The target is a bacterial protein annotated as part of a plasmid stabilization system, and the sequence used here may represent a single domain of it. The binder is a nanobody.

Target sequence: MYKIEVTKAFQEDIGRLDRKVARLVLDKAEWIAEHPEAARFPLRHMPEDLRGLHKYRAGDYRMFFWIAHERQHMVLYRVLHRSEAYRQLGL

Starting nanobody: QVQLVESGGGVVQTGDSLMLSCTVSGHIFSALVAGWFRQTPRKQREFVAAIGGSDGSTIYGNSVKGRFTVSRDNAKNMVYLRMNSLKPEDTAVYFCAVGWGLNRDLRRPDNYDYWGQGTQVTVSS

Backbone model:
């Protein structure tokens, strides 16, 4: 189905989470890959380097990712606490 | 959901070699760390080996270094443990596990998110 890859930034983010949250993020990423219809509308008004970025809720955290439905490919970019996501990305 | 199935266990003699395999389902395997652990009835689960997802880095438990080799095939979603120079002390149920692994002690079982059911390895003298 969809192949999931991660960025270095995502790896750094996930490493700072407690284990329960990190597992939740893993489960949500797998769930999106099994239900790609949940990722239909990218975030609006993003800078050029973040064009096409999607957001998905994982508890108090937000997963940010790109998804190419035509290639069935998904790249996990960041996972941030919702308050940090607002501060860093304006979301 | 990620499921893991180990295979390749069996009964061998001291000095023999054996290779264990672990098949990992799901979409995210290439991003996960994979580890091998072993357990006997009276002991806590012992760390054997781990291999990183992206950089292929490996670490080994002190009792197996130089004898065991962990490897992975991301195209097939598989993890392997090659066990050489087996000793009776290596007799155990062997488990594979996967998790994020980053910035964490990979020798600790509770840092892994998904586990297989285990495969028995018995080394006779």
């Amino acid at each position: 189905m969809y192949k999931i890859e991660v960025t270095k930034a995502f790896q750094e983010d996930i490493g700072r989470l407690d284990r329960k949250v990190a597992r939740l993020v893993l489960d949500k990423a797998e769930w999106i890959a099994e239900h790609p219809e949940a990722a239909r509308f990218p975030l609006r008004h993003m800078p050029e380097d973040l064009r096409g970025l999607h957001k998905y809720r994982a508890g108090d955290y937000r997963m940010f990712f790109w998804i190419a439905h035509e290639r069935q490919h998904m790249v996990l970019y960041r996972v941030l606490h919702r308050s940090e996501a607002y501060r860093q990305l304006g979301l | 959901q990620v499921q893991l199935v180990e295979s390749g266990g069996g009964v061998v003699q001291t000095g023999d070699s054996l290779m264990l395999s672990c098949t990992v389902s799901g979409h995210i395997f290439s991003a996960l760390v994979a580890g091998w652990f072993r357990q006997t009835p009276r002991k806590q689960r012992e760390f054997v080996a781990a291999i990183g997802g992206s950089d292929g880095s490996t670490i080994y438990g002190n009792s197996v270094k130089g004898r065991f080799t962990v490897s992975r095939d991301n195209a097939k979603n598989m993890v392997y443990l090659r066990m050489n120079s087996l000793k009776p002390e290596d007799t155990a149920v062997y488990f594979c596990a996967v998790g994020w692994g980053l910035n964490r002690d990979l020798r600790r079982p509770d840092n892994y998110d998904y586990w297989g059911q285990g495969t028995q390895v018995t080394v006779s003298s």

The site spans the target's N-terminal strand and two neighbouring helices, where hydrophobic I4, V6, F10, I14 and L26 lie among polar residues such as Q11, R19, R23, D27 and E30. The starting nanobody meets the strand and the second helix with CDR1, and both helices with CDR3. Numbering is sequential along each chain and follows no antibody scheme.

All structures and effects on binding are computed, so they are plausible estimates rather than measurements. Each mutant is compared with the reference, the best design up to that point.

## D113N and Y114F

The first mutant combines D113N and Y114F in CDR3, and its predicted affinity is lower than that of the starting design. In the reference, D113 lies against target R23, while Y114 contacts target L26 and hydrogen-bonds to target D27. The mutant cannot be placed reliably. Losing either the negative charge or the tyrosine hydroxyl could be responsible.

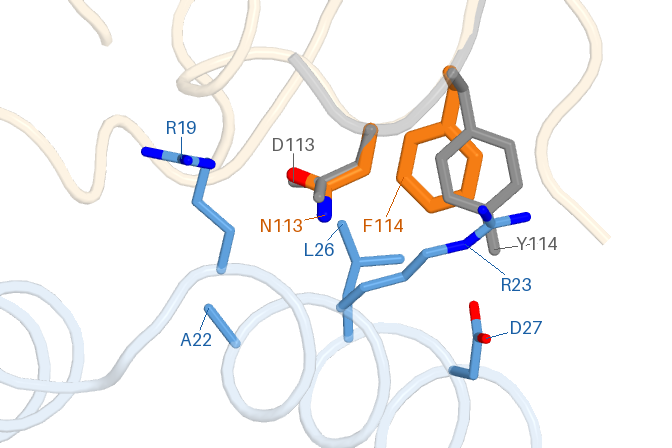
D113N and Y114F laid onto the reference pose, with old side chains in gray, new ones in orange, and target R19, R23, L26 and D27 in blue. Throughout, dashed lines are the polar contacts of just the one model drawn; the text counts only contacts that most of the models share.

## I28M and G52S

Pairing I28M in CDR1 with G52S in CDR2 also lowers predicted affinity. Binder I28 rests on target I4, L26 and E30, whereas G52 has no consistent contact with the target. The mutant's binding mode is uncertain, and this comparison cannot separate the two mutations.

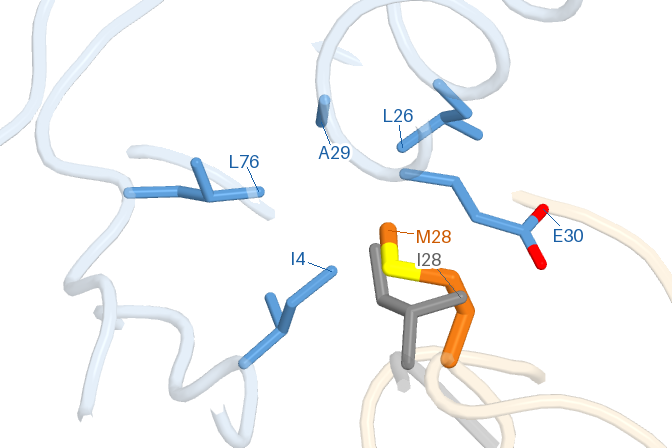
I28M beside target I4, L26 and E30.

## H27M

With H27M in CDR1, predicted affinity is lower. The histidine fits among target M1, Y2, I4, E30 and A33, and its side chain hydrogen-bonds to the backbone of Y2. No dependable pose emerges for the mutant, but methionine probably replaces neither the flat ring nor its hydrogen bonding.

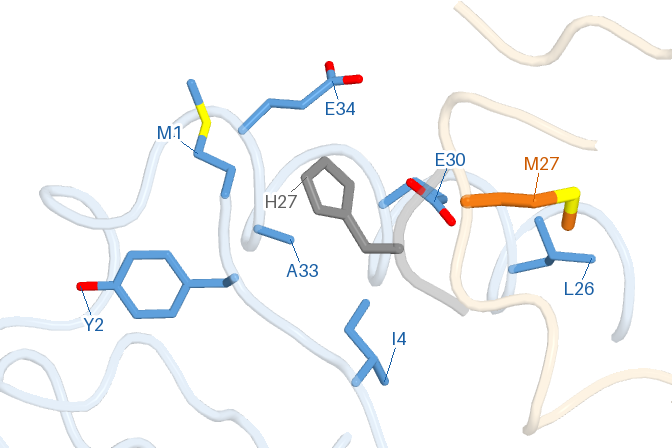
H27M laid onto the reference pose, among target M1, Y2, I4, E30 and A33.

## L32V and W100F

L32V in CDR1 and W100F in CDR3 together give a lower predicted affinity. Both original residues touch target L26, and W100 also covers target F10, I14 and A22, donating a hydrogen bond to the A22 backbone. The smaller replacements may leave this surface poorly covered, although the modelled complex is too uncertain to show it.

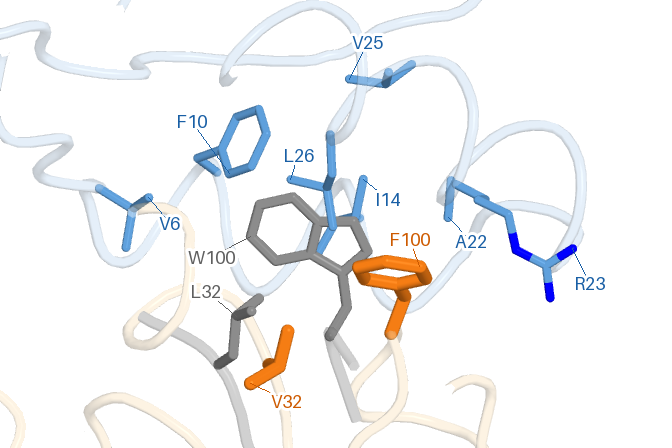
L32V and W100F with target F10, I14, A22 and L26.

## D110R

Predicted affinity falls with the CDR3 charge reversal D110R. The aspartate only grazes target R19, and the mutant has no well-defined pose, so the contacts explain little. Repulsion between the two arginines is one possibility.

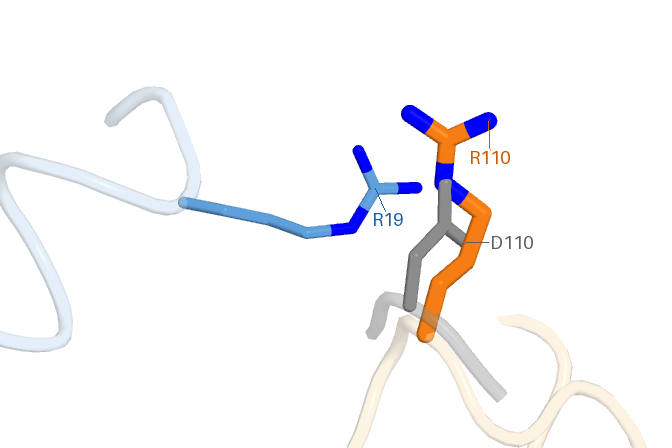
D110R near target R19.

## G26R

The CDR1 mutant G26R has a lower predicted affinity than the reference. The glycine makes only marginal contact with target E30, and the arginine's placement is unresolved. A large side chain might crowd the interface or alter the loop next to binder H27.

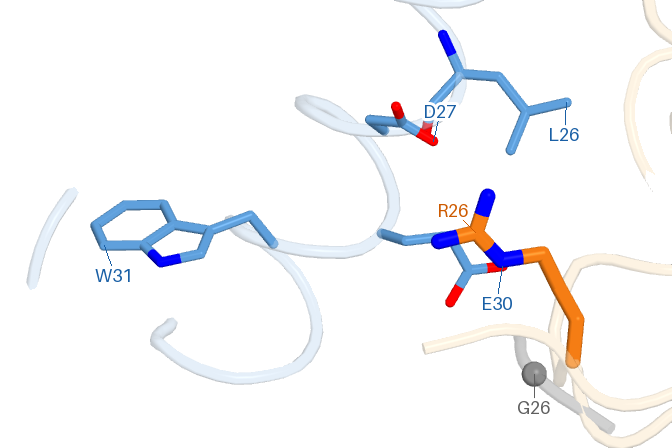
G26R laid onto the reference pose, near target L26, D27, E30 and W31.

## Y114A

Y114A, in CDR3, lowers predicted affinity. Alanine has neither the ring that lies on target L26 nor the hydroxyl that bonds to target D27. Their removal is the likely cause, though the mutant yields no trustworthy structure of the complex.

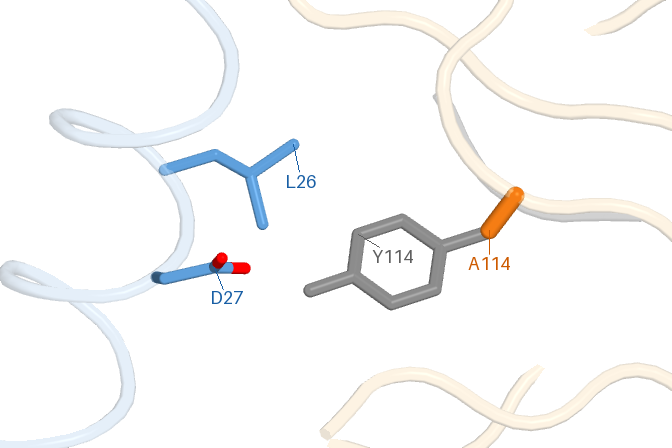
Y114A laid onto the reference pose, beside target L26 and D27.

## L102E

L102E, also in CDR3, raises predicted affinity, and this mutant becomes the reference. The leucine contacts target Q11, whereas the glutamate reaches both Q11 and G15. Elsewhere, binder H27 gains a hydrogen bond to target E34, W100 reaches target V6, and R104 bonds to the backbone of target I14. A polar side chain may suit the surroundings of Q11 better and let the whole nanobody settle more closely.

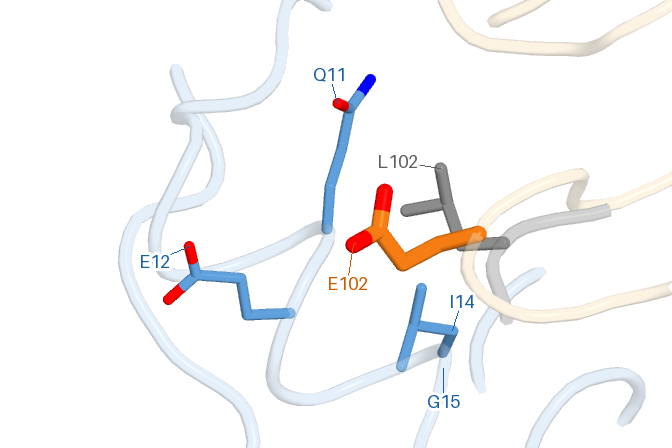
L102E with target Q11, E12, I14 and G15.

## L32V

Introduced alone into the new reference, L32V makes predicted affinity far lower. The leucine touches target L26, and the mutant cannot be positioned with confidence. Valine is shorter and branches nearer the backbone, so it may lose that contact or distort CDR1. This suggests that L32V also contributes to the decline seen when it is paired with W100F.

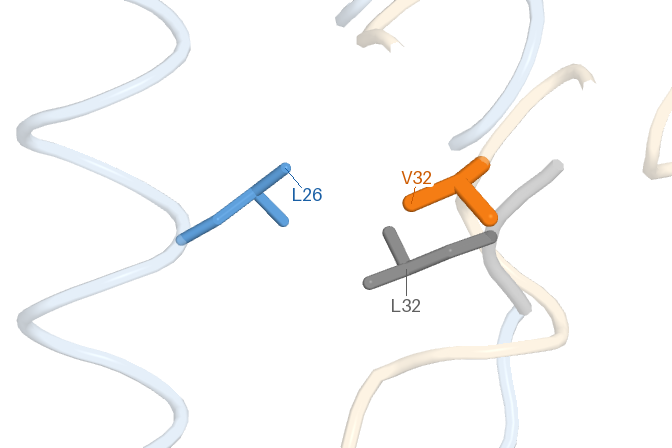
L32V beside target L26.

## W100L and D113Y

The CDR3 double mutant W100L and D113Y has a higher predicted affinity, and both mutations are carried forward. L100 contacts target Q11 and I14, giving up the tryptophan's interactions with V6, F10, A22 and L26. Y113 keeps its backbone hydrogen bond to target R23 and lies against target R19, A22 and L26, where the aspartate leaned on R23 alone.

Binder E102 gains a backbone hydrogen bond to target Q11 but leaves G15, while packing is lost between binder I28 and target E30 and between binder L32 and target L26. The tyrosine appears to take over part of the surface vacated by the tryptophan, although neither mutation can be credited separately.

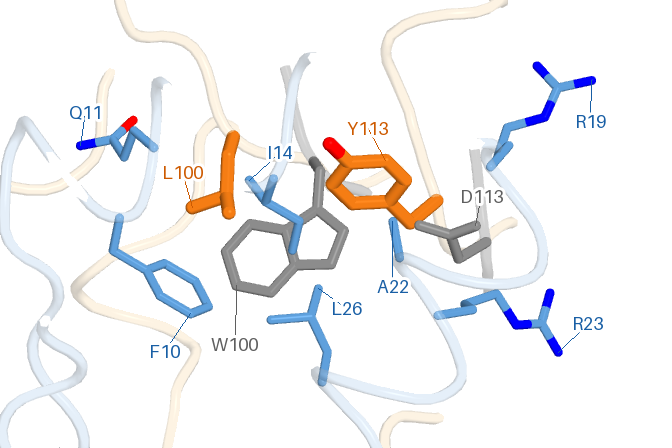
W100L and D113Y with target Q11, I14, R19, A22, R23 and L26.

## I28M

Predicted affinity is higher with I28M alone, which joins the reference. In the preceding design, the isoleucine side chain contacts only target I4. Methionine extends to target L26 and E30 as well, and preserves the backbone hydrogen bond to E30. Its longer, flexible chain plausibly fills the space between strand and helix better. The earlier decline of the I28M and G52S pair may therefore reflect G52S or the different CDR3.

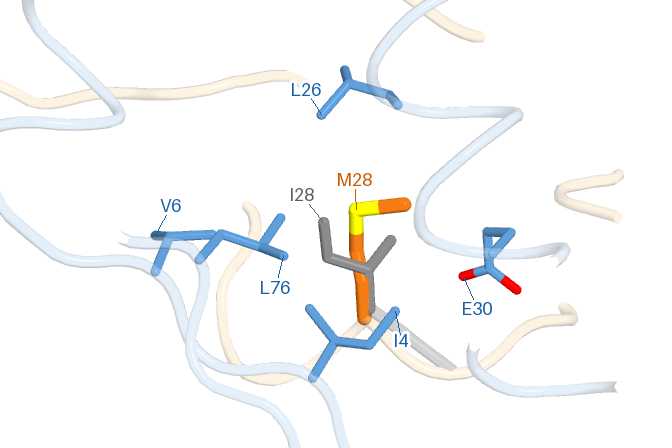
I28M among target I4, V6, L26 and E30.

## H27L

H27L sharply lowers predicted affinity. In the reference, the histidine side chain hydrogen-bonds to both target E34 and the backbone of target Y2. Leucine can do neither, and no reliable pose is found. As with methionine, hydrophobic bulk seems insufficient here.

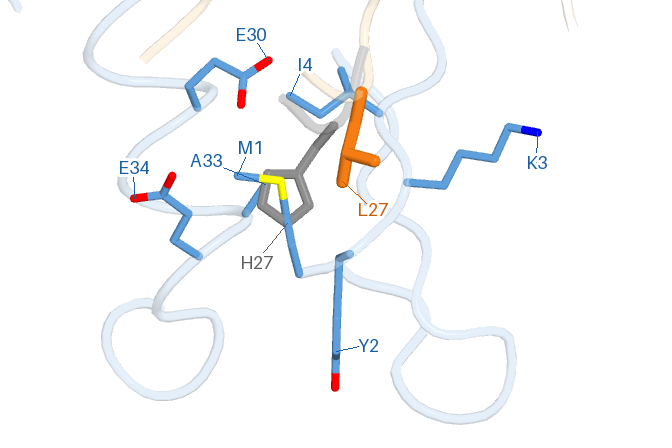
H27L among target M1, Y2, I4, E30 and E34.

## M28Y and Y113E

Combining M28Y with Y113E leaves predicted affinity far lower. In the reference, M28 sits among target I4, L26 and E30, and Y113 covers target A22 and L26. The mutant's arrangement is uncertain. A rigid ring may be too bulky at position 28, a carboxylate may suit the nonpolar patch at position 113 poorly, or both may apply.

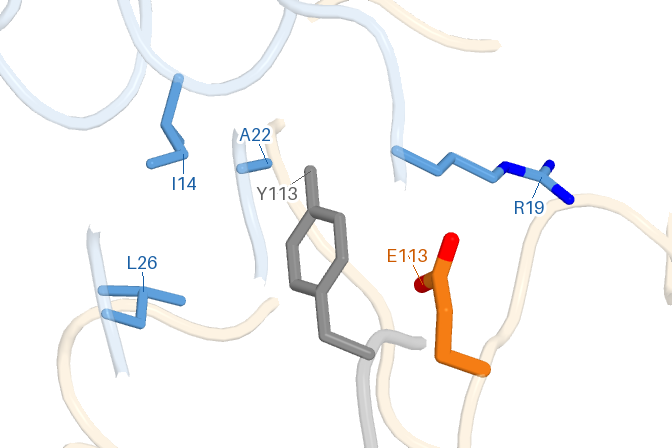
Y113E near target I14, R19, A22 and L26.

## Y114D

A large drop in predicted affinity follows Y114D. The tyrosine lies on target R23 and L26 and hydrogen-bonds to target D27. Although the mutant has no dependable pose, aspartate would be expected to remove much of that packing and bring a like charge near D27.

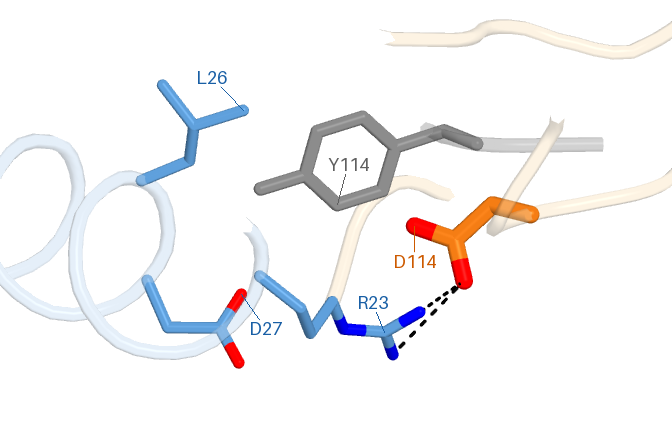
Y114D beside target R23, L26 and D27.

## H27Y

For H27Y, predicted affinity is again far lower. Tyrosine contacts the same target residues as histidine and retains the backbone hydrogen bonds to I4 and E30, but the side-chain bonds to target Y2 and E34 disappear. In CDR3, L100 and G101 lose their contacts with target Q11, and E102 loses the salt bridge it makes with target K8 in the reference. A new salt bridge between binder D110 and target R19 evidently does not compensate. Taken with H27M and H27L, this suggests that histidine's size and hydrogen bonding matter beyond packing alone.

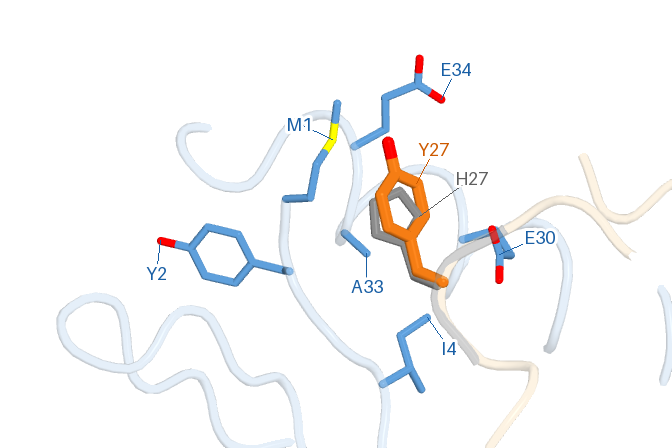
H27Y among target M1, Y2, I4, E30, A33 and E34.

## R104T and Y113D

The CDR3 mutations R104T and Y113D together give a much lower predicted affinity. R104 hydrogen-bonds to the backbone of target Q11, whereas threonine makes no persistent contact. D113 forms a salt bridge with target R19 and keeps the interactions with R23 and L26, but no longer covers A22.

Binder L100 shifts from target Q11 toward V6, F10 and L26, while G101 loses its bond to target Q11 and E102 its packing on target K8. A loosened hold on the first helix may outweigh the gains, but the share of each mutation is unknown.

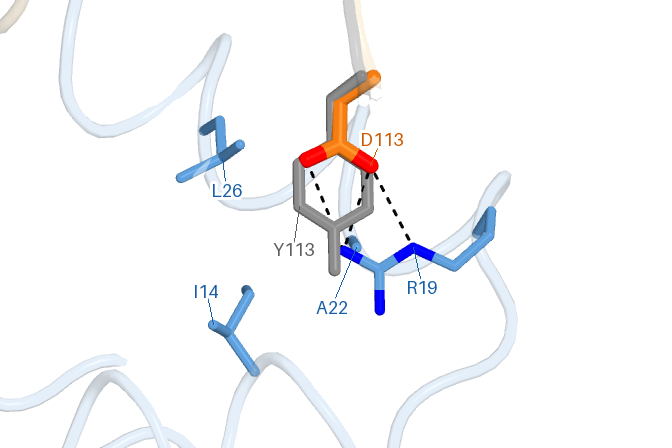
Y113D near target I14, R19, A22 and L26.

## P109D

P109D in CDR3 leaves predicted affinity essentially unchanged, and the reference is retained. Proline and aspartate both merely brush target R19, so the added charge forms no salt bridge. The backbone hydrogen bonds from binder D110 and Y112 to R19 are lost, which suggests that they contribute little.

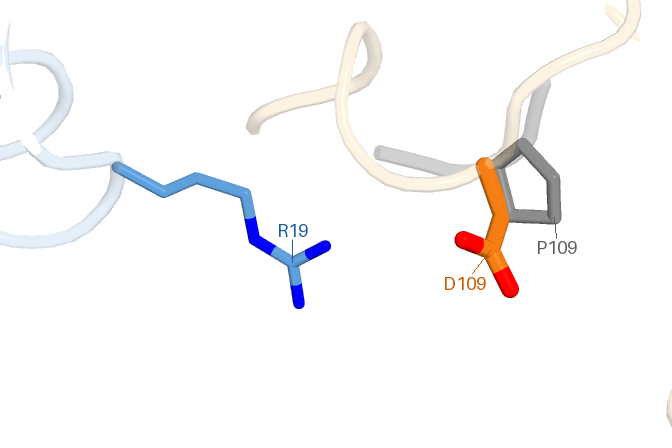
P109D near target R19.

## Y114L

Predicted affinity is far lower with Y114L. Leucine keeps the contact with target R23 but loses both L26 and the hydrogen bond to D27. Binder H27, G101 and E102 also lose interactions with target E34, Q11 and K8, respectively, although R104 now touches target G15 and D110 forms a salt bridge with target R19. The tyrosine may therefore help to seat the wider interface.

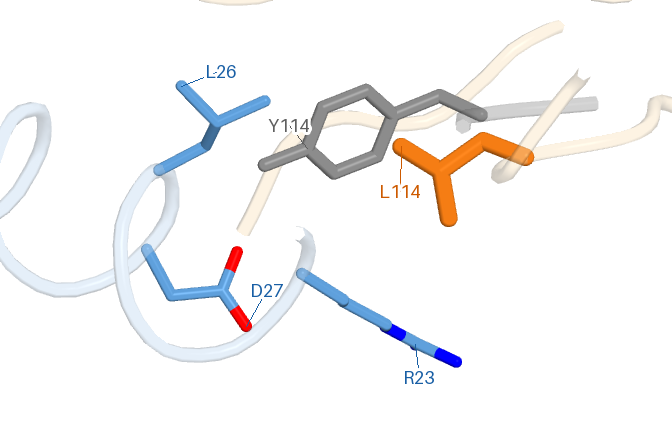
Y114L beside target R23, L26 and D27.

## The final design and the preferences of the site

The best design overall carries I28M, W100L, L102E and D113Y. Its predicted affinity is far higher than that of the starting nanobody, and its interface is modelled with confidence.

Final nanobody: QVQLVESGGGVVQTGDSLMLSCTVSGHMFSALVAGWFRQTPRKQREFVAAIGGSDGSTIYGNSVKGRFTVSRDNAKNMVYLRMNSLKPEDTAVYFCAVGLGENRDLRRPDNYYYWGQGTQVTVSS

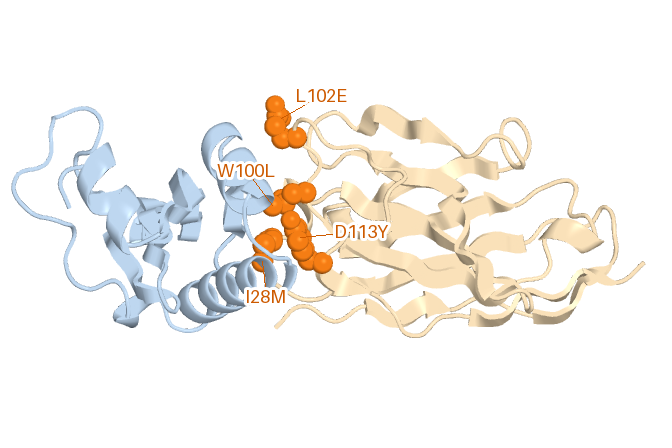
The final complex, with the target in pale blue, the binder in pale orange and the side chains that differ from the start as orange spheres.

In CDR1, the predictions favor histidine at position 27, where the backbone pairs with the target strand at I4 and the ring hydrogen-bonds to target Y2 and E34. Beside it, position 28 suits a flexible hydrophobic residue, with methionine spanning target I4, L26 and E30 in the final background. Leucine is best retained at position 32, although it has no steady contact in the final model.

In CDR3, the predictions favor glutamate at position 102, near target K8 and Q11, and leucine at 100 together with tyrosine at 113, which between them cover target I14, A22 and L26. Position 114 appears to need tyrosine, with its ring on target R23 and L26 and its hydroxyl toward D27. Binder G101 and R104 add hydrogen bonds to target Q11.

The predictions argue against methionine, leucine or tyrosine at binder position 27, valine at 32, smaller side chains at 114, and arginine at 26 or 110. Replacing Y113 with an acidic residue also looks unfavorable, though it is tested only alongside other mutations. Salt bridges to target R19 appear in several mutants of much lower predicted affinity, and seem a poor substitute for the packing and hydrogen bonds around target Y2, Q11, L26 and D27.